User: The target is a PIN domain-containing protein from Alphaproteobacteria: MTTFIDSNVLIAILKKTEKIHDWAVKELEACKKEGPAVISDVVYSEVSVSLEDVEKVNAFISELGLERYPNNNDDAMFRAGRAHLQYRKNKGERTGTLPDFFIGAIAEVEDAPVMTNDVGRFKTYFPNVRLITPP

The starting nanobody, numbered sequentially along its chain, is: EVQLLESGGGEVQPGGSLRLSCAASGFTGSIAFMSWYRQAPGKQREWVSTILSLGVTNYAESVKGRFTISRDNAKNTLYLQMSSLRAEDTAVYYCAALIDREDRPEDHYYWGQGTLVTVKP

Co-folded model of the target and the binder:
């Protein structure tokens, strides 16, 4: 079973001092026994804030055994836009499509869970996507 | 000064075994994870295996079942047990570590100088 990994989990793995570091390491291992652990381009971009260059981001992905989601799923991209539209109707103040909408839409189309430390907009806009969260 | 020192390389016949070591020193802080990379002549450096702080391990498909990574936290030492060696495993093997240093707030990757492994028919 494929699992999509949110950036906040990966950032926690980078820093041994993070509160959820041990959980993130153990839970990622458990998910990889069940199937591929996959990241979207949005997650790649978010993790890039914490690393100095492309080579280091790519090394980190390889070292964690992560796979890249192909970026050409029109159904997922459309679904992300529909989630943003619902967000605007709920008086959301942000004008661009939020990263959570891309991550949630991809997971929904692929019928796969999301591993995340922040349930926030996933519960509101993607209620049928199973979330793997710390205790 | 952060230092990663590899050892244990050498010449071996196909099907043989070698054990590589990498000792990490010269820092205050913690190691988030340690990795082995290798570079064959004329090729790009490629990832081989990683071990995280809790002993979680990951392997490249080309080495799964043949190589075993481990670490001794008390000695800050990384190991790679290589078995069932093949000609295509011939490379310089590099130790790498991501160290969360107490004296610098940013993560840093560090590399050793490498140890040569030669598998000869």
């Amino acid at each position: 079973m494929t699992t999509f990994i949110d950036s906040n989990v990966l950032i926690a793995i980078l820093k041994k001092t993070e509160k959820i570091h041990d959980w993130a390491v153990k839970e990622l291992e458990a998910c990889k026994k069940e199937g591929p652990a996959v990241i979207s381009d949005v997650v790649y971009s978010e993790v890039s804030v914490s690393l100095e260059d492309v080579e280091k981001v790519n090394a980190f992905i390889s070292e964690l055994g992560l796979e890249r989601y192909p970026n050409n799923n029109d159904d997922a991209m459309f679904r992300a836009g529909r989630a943003h539209l619902q967000y605007r109707k709920n008086k959301g103040e942000r004008t661009g499509t939020l990263p959570d909408f891309f991550i949630g839409a991809i997971a929904e189309v692929e019928d796969a869970p999301v591993m995340t430390n922040d349930v926030g907009r996933f519960k509101t806009y993607f209620p049928n996507v199973r979330l793997i969260t710390p205790p | 000064e952060v230092q990663l020192l590899e050892s244990g390389g050498g010449e071996v016949q196909p099907g043989g075994s070698l054990r590589l070591s990498c000792a990490a020193s010269g820092f205050t802080g913690s190691i988030a994870f340690m990795s082995w990379y290798r570079q064959a002549p004329g090729k790009q450096r490629e990832w081989v295996s990683t071990i995280l702080s809790l002993g979680v391990t990951n392997y490249a498909e080309s080495v799964k079942g043949r190589f075993t990574i481990s670490r001794d936290n008390a000695k800050n030492t990384l190991y790679l047990q290589m078995s069932s060696l093949r000609a295509e495993d011939t490379a310089v093997y590099y130790c790498a570590a991501l160290i969360d240093r107490e004296d610098r707030p940013e993560d840093h990757y560090y590399w050793g100088q490498g140890t040569l492994v030669t598998v000869k028919p």

Model: All structures and binding effects here are computed predictions, not measurements.

User: What does Y109→F in the binder's CDR3 do?

Model: It is predicted to be harmful, so Y109 stays. The edit removes only a hydroxyl, but neither design can be placed reliably on the target, so contacts cannot explain the loss.

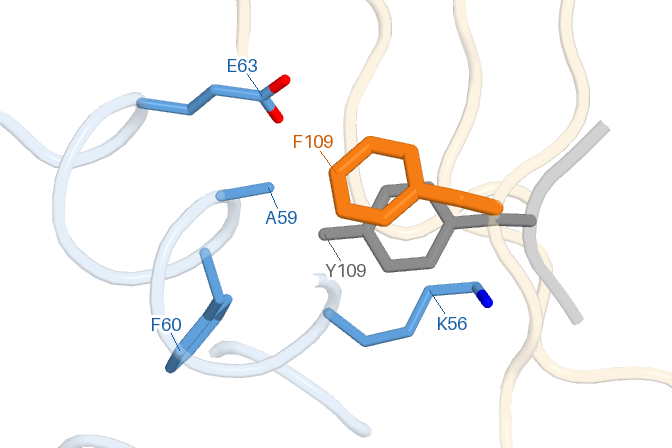
Y109→F near target K56, A59, F60 and E63, with the old side chain gray, the new one orange and target residues blue. These views use one predicted model apiece and draw its polar contacts as dashes; only those that persist from model to model count as bonds in the text.

User: And F33→I in CDR1?

Model: Predicted affinity rises, making this the best design so far. The previously uncertain binding mode becomes defined, with I33 resting against target F60. A smaller, branched hydrophobic side chain may fit there better than an aromatic ring.

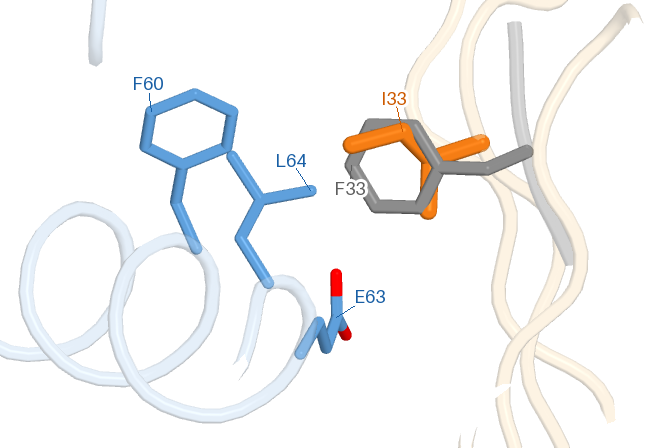
F33→I beside target F60, E63 and L64.

User: How does L54→N in CDR2 fare?

Model: It brings a large predicted loss and is dropped. Binder L54 lies against target D22, V25 and K26, whereas the asparagine design has no dependable placement. Leucine probably covers the valine and its neighbors' carbon atoms better than a polar amide can.

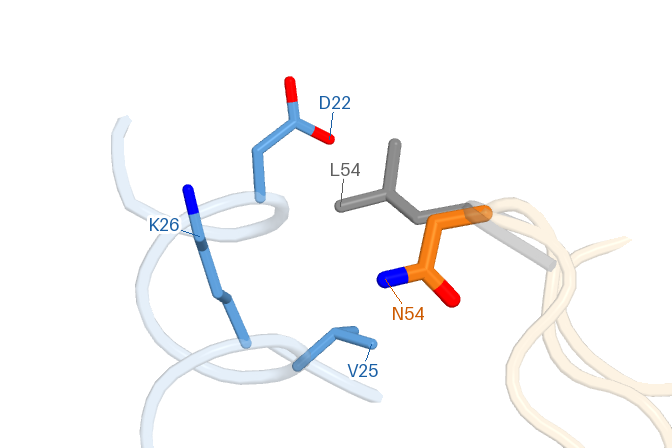
L54→N beside target D22, V25 and K26.

User: What about I33→R?

Model: It comes out far behind in the prediction, so I33 remains. Isoleucine contacts target F60, while arginine leaves the complex uncertain. A long, charged side chain likely fits poorly on this nonpolar patch.

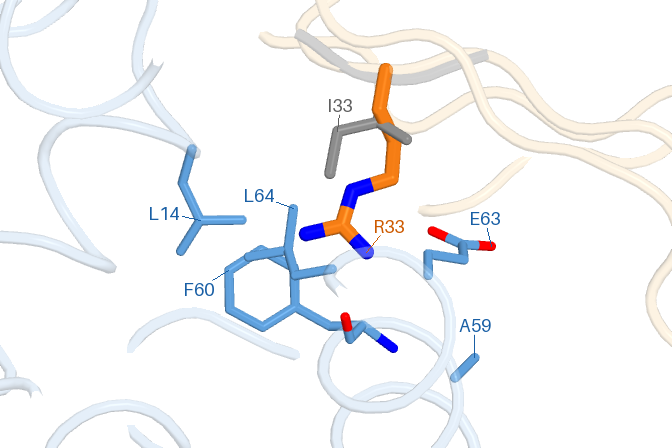
I33→R, laid onto the earlier design's pose, near target L14, F60, E63 and L64.

User: What happens with D107→I in CDR3?

Model: Predicted affinity rises sharply, and this becomes the best design so far. Binder D107 forms a salt bridge with target K15; isoleucine instead nestles against both L14 and K15. Covering leucine and the lysine's hydrocarbon stem seems worth more than pairing charges.

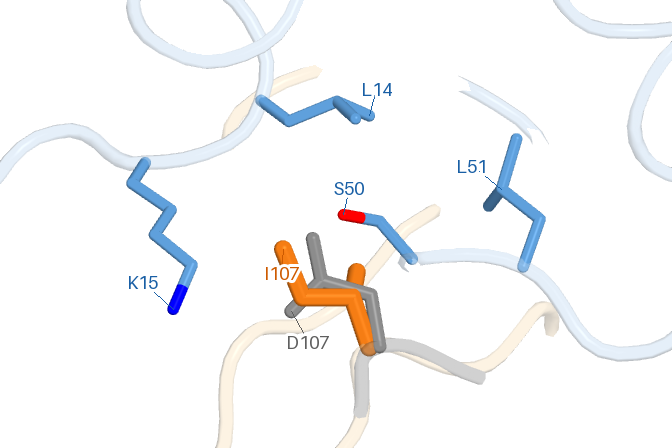
D107→I beside target L14, K15, S50 and L51.

User: And A32→W in CDR1?

Model: This is predicted to be very harmful, and alanine stays. Binder A32 touches target L14, but with tryptophan no clear binding mode emerges. There is probably too little room for the double ring.

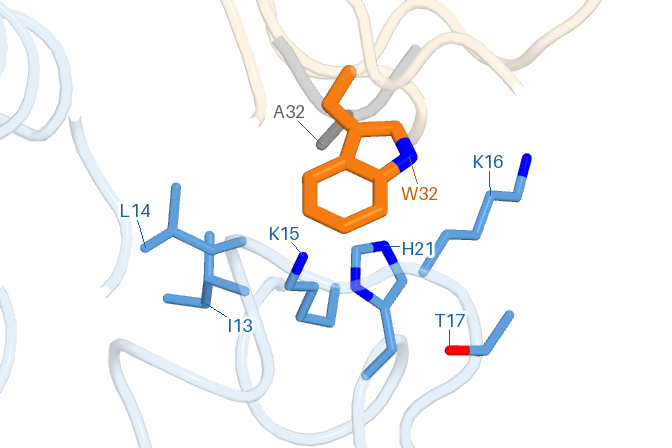
A32→W near target I13, L14, K16 and H21.

User: How about S35→R, also in CDR1?

Model: Predicted affinity falls steeply, so serine is retained. Binder S35 hydrogen-bonds to target E63, and the arginine design cannot be positioned reliably. Although arginine could pair with glutamate, its bulk may prevent that here.

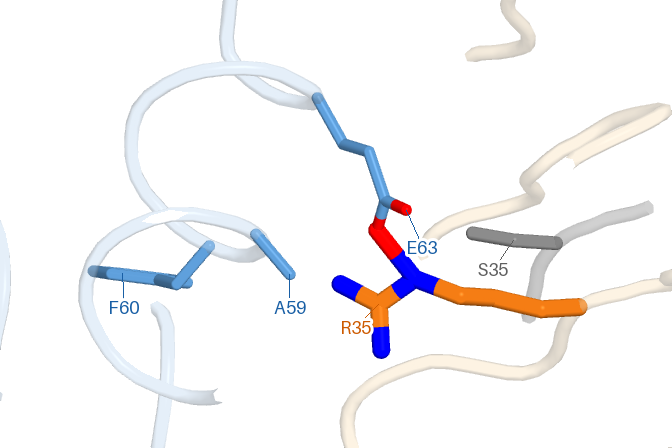
S35→R beside target A59, F60 and E63.

User: What does S53→Q/N58→L in CDR2 do?

Model: The pair is a large predicted loss and is discarded. Beforehand, binder S53 touches target K16 and hydrogen-bonds to H21, while binder N58 hydrogen-bonds to target K32 and the E63 backbone. Afterward, the binder's placement is uncertain. Disrupting those bonds may matter, but neither edit can be singled out.

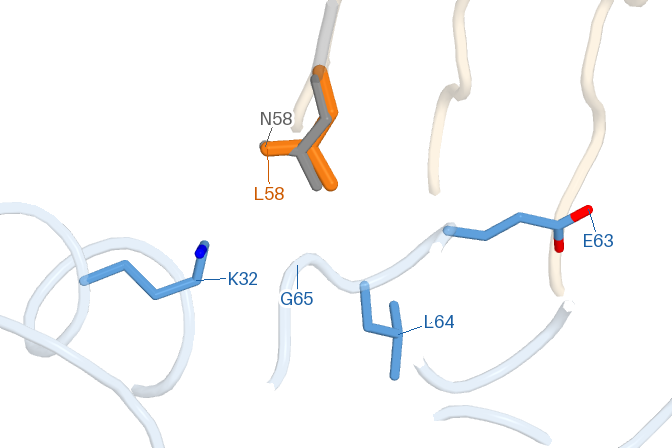
N58→L near target K32, E63, L64 and G65.

User: And S30→N/E106→L, in CDR1 and CDR3?

Model: This design comes out ahead in the prediction and becomes the best design so far. Binder position 30 touches target K16 either way. Binder E106 has no consistent partner, whereas L106 leans on target S50. Elsewhere, the backbone of binder Y109 gains a hydrogen bond to target E52, and binder S53 loses touch with target K16. The added CDR3 contacts may explain the gain, though the credit belongs to the pair.

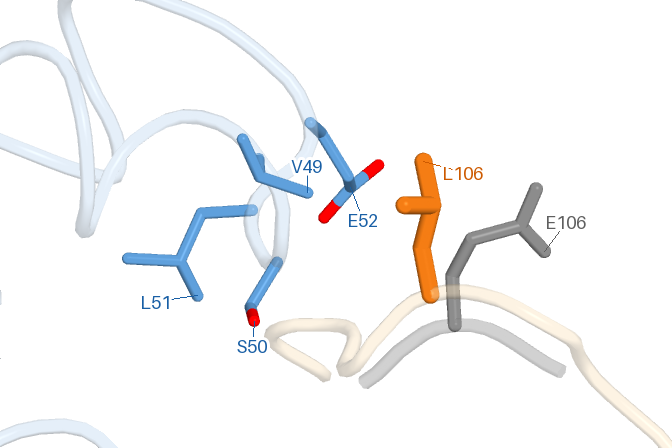
E106→L beside target V49, S50, L51 and E52.

User: What about N30→E/N58→W?

Model: Predicted affinity is essentially unchanged, and neither edit is carried forward. Binder E30 still touches target K16. Tryptophan keeps the hydrogen bond from position 58 to the target E63 backbone and adds packing against K32, E63 and L64. Binder I33 gains packing with target L64, and binder Y37 takes over from W47 in lying against target E63. More contact need not mean a predicted gain, although the edits could also offset each other.

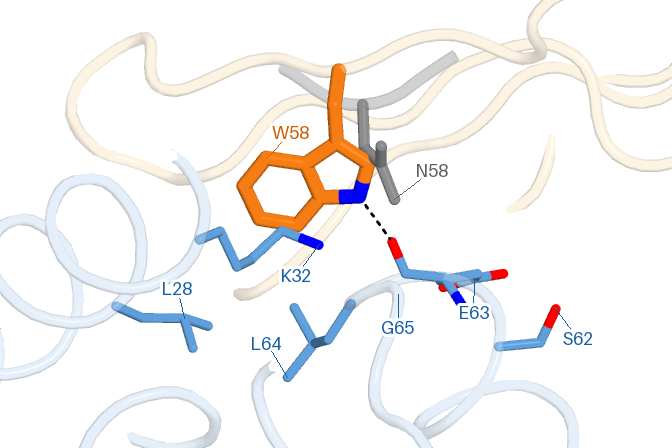
N58→W near target K32, E63 and L64.

User: How does I107→E fare?

Model: It is predicted to be harmful, so I107 stays. Glutamate keeps isoleucine's contacts with target L14 and K15 and its backbone hydrogen bond with S50, and adds a salt bridge to K15. Binder S53 and D100 gain packing, but the bond from binder Y109 to target E52 disappears. As with aspartate, the salt bridge may not repay the cost of putting a charge beside target L14.

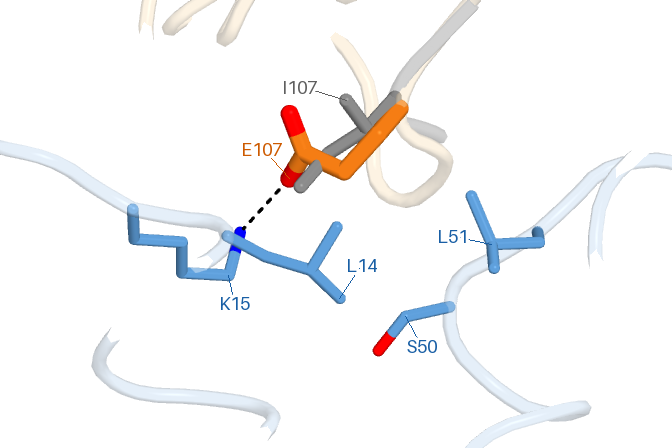
I107→E beside target L14, K15, S50 and L51.

User: And N58→K?

Model: Predicted affinity falls, and asparagine is kept. Lysine trades the hydrogen bond to the target E63 backbone for a salt bridge with E29 and contact with L64, but sits near the target's positively charged K32. Binder W47 also loses contact with target E63. Repulsion and the missing bond plausibly outweigh the additions.

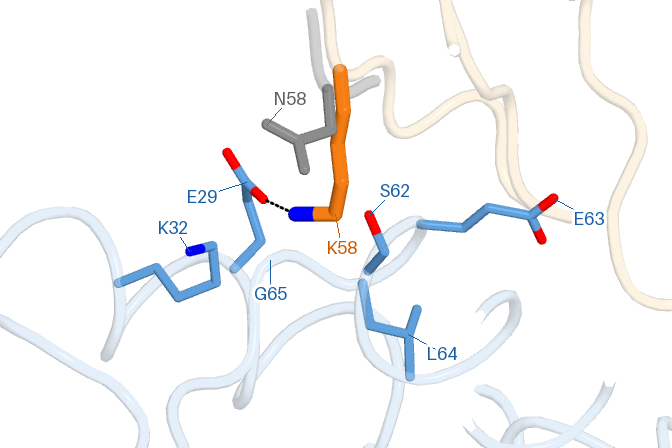
N58→K near target E29, K32, E63 and L64.

User: What does S35→R/L98→V, in CDR1 and CDR3, do?

Model: It comes out far behind in the prediction and is set aside. Binder S35 bonds to target E63, and binder L98 lies against target L14 and L51; the edited design has no reliable placement. Since S35→R alone is a large predicted loss, valine's own effect is unknown.

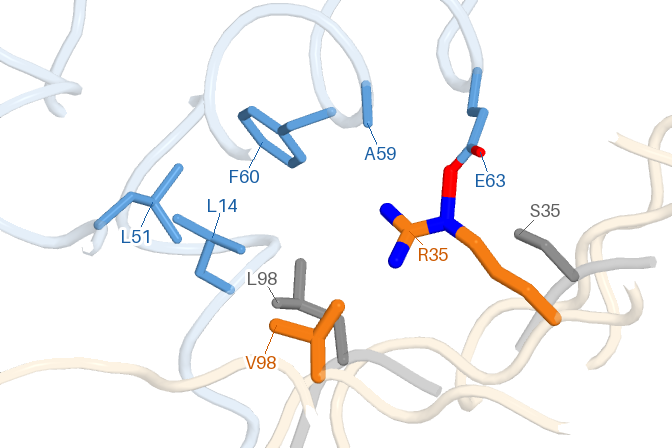
S35→R/L98→V near target L14, L51, F60 and E63.

User: How about S53→W?

Model: That is a predicted loss, so S53 remains. Tryptophan exchanges serine's hydrogen bond to target H21 for packing against K16. Binder D100 gains a salt bridge with target K15, while binder Y109 loses its bond to target E52. A small hydrogen-bonding group appears to suit this spot better than bulk.

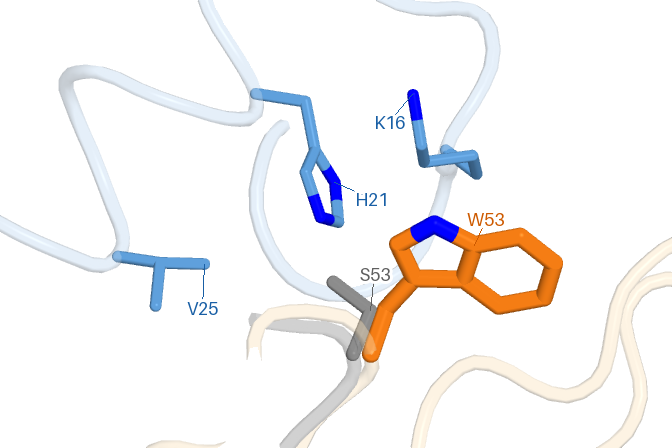
S53→W beside target K16, H21 and V25.

User: And S35→D?

Model: It is predicted to be very harmful and is not kept. Aspartate still touches target E63, but replaces serine's hydrogen bond with a close approach of negative charges, which likely repel. Binder W47, L52 and Y109 lose contacts with target E63, L64 and E52, respectively, although binder D100 gains a salt bridge with target K15.

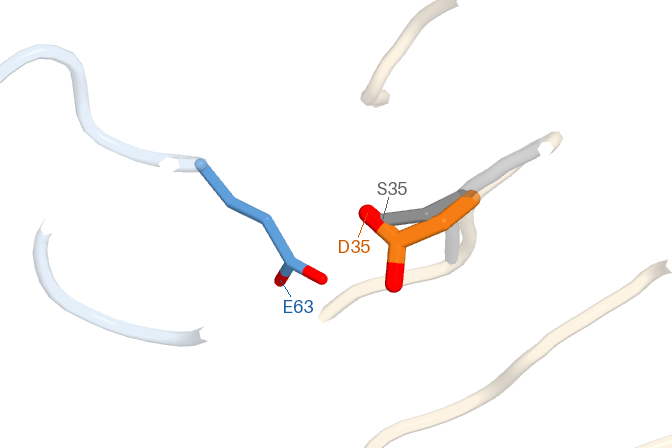
S35→D beside target E63.

User: What happens with L106→P?

Model: Predicted affinity falls sharply, and leucine stays. Both residues touch target S50, and binder S53 regains contact with target K16, but the bond from binder Y109 to target E52 is lost. These changes hardly explain so large a drop; proline's rigid backbone may distort CDR3.

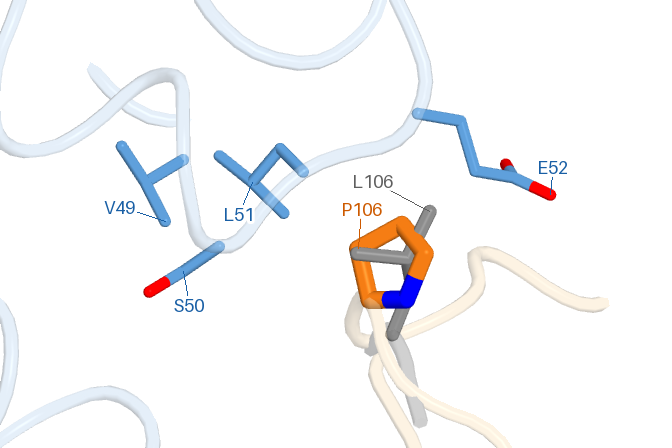
L106→P beside target V49, S50, L51 and E52.

User: Which design is best overall, and what does this target want from a binder?

Model: The best carries S30→N/F33→I/E106→L/D107→I and comes out far ahead of the start in the prediction, with a confidently modelled interface. Its sequence is: EVQLLESGGGEVQPGGSLRLSCAASGFTGNIAIMSWYRQAPGKQREWVSTILSLGVTNYAESVKGRFTISRDNAKNTLYLQMSSLRAEDTAVYYCAALIDREDRPLIHYYWGQGTLVTVKP

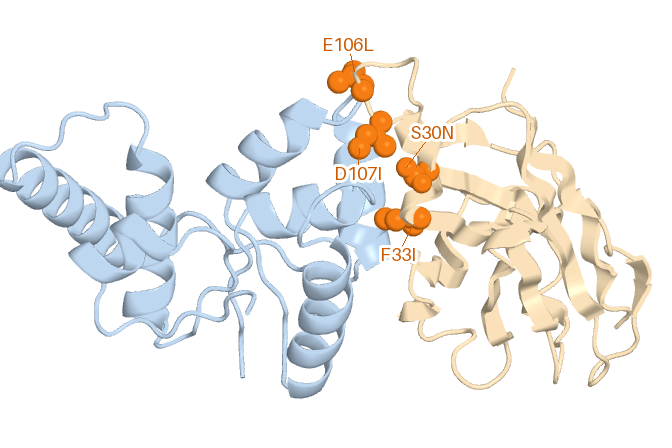
The final complex, with the target pale blue, the binder pale orange and side chains that differ from the start as orange spheres.

The predictions favor medium-sized aliphatic side chains at the main packing sites: binder I33 on target F60, binder L54 on the target helix at D22, V25 and K26, and binder I107 on target L14 and K15. Binder L52 and L98 add modelled packing, and N30 and L106 are favored as a pair.

They also favor small residues at binder positions 32, 35 and 53: alanine against target L14, and serines bonding to target E63 and H21. Target E63 is a polar hub, also hydrogen-bonded by binder Y37 and Y109 and, at its backbone, by binder N58. Target E52 bonds to binder H108 and the backbone of Y109.

In the binder, the predictions argue against tryptophan at 32 or 53, phenylalanine or arginine at 33, either charge at 35, asparagine at 54, lysine at 58, proline at 106, acids at 107 and phenylalanine at 109. At both 58 and 107, an uncharged residue that fits is favored over one that forms a salt bridge.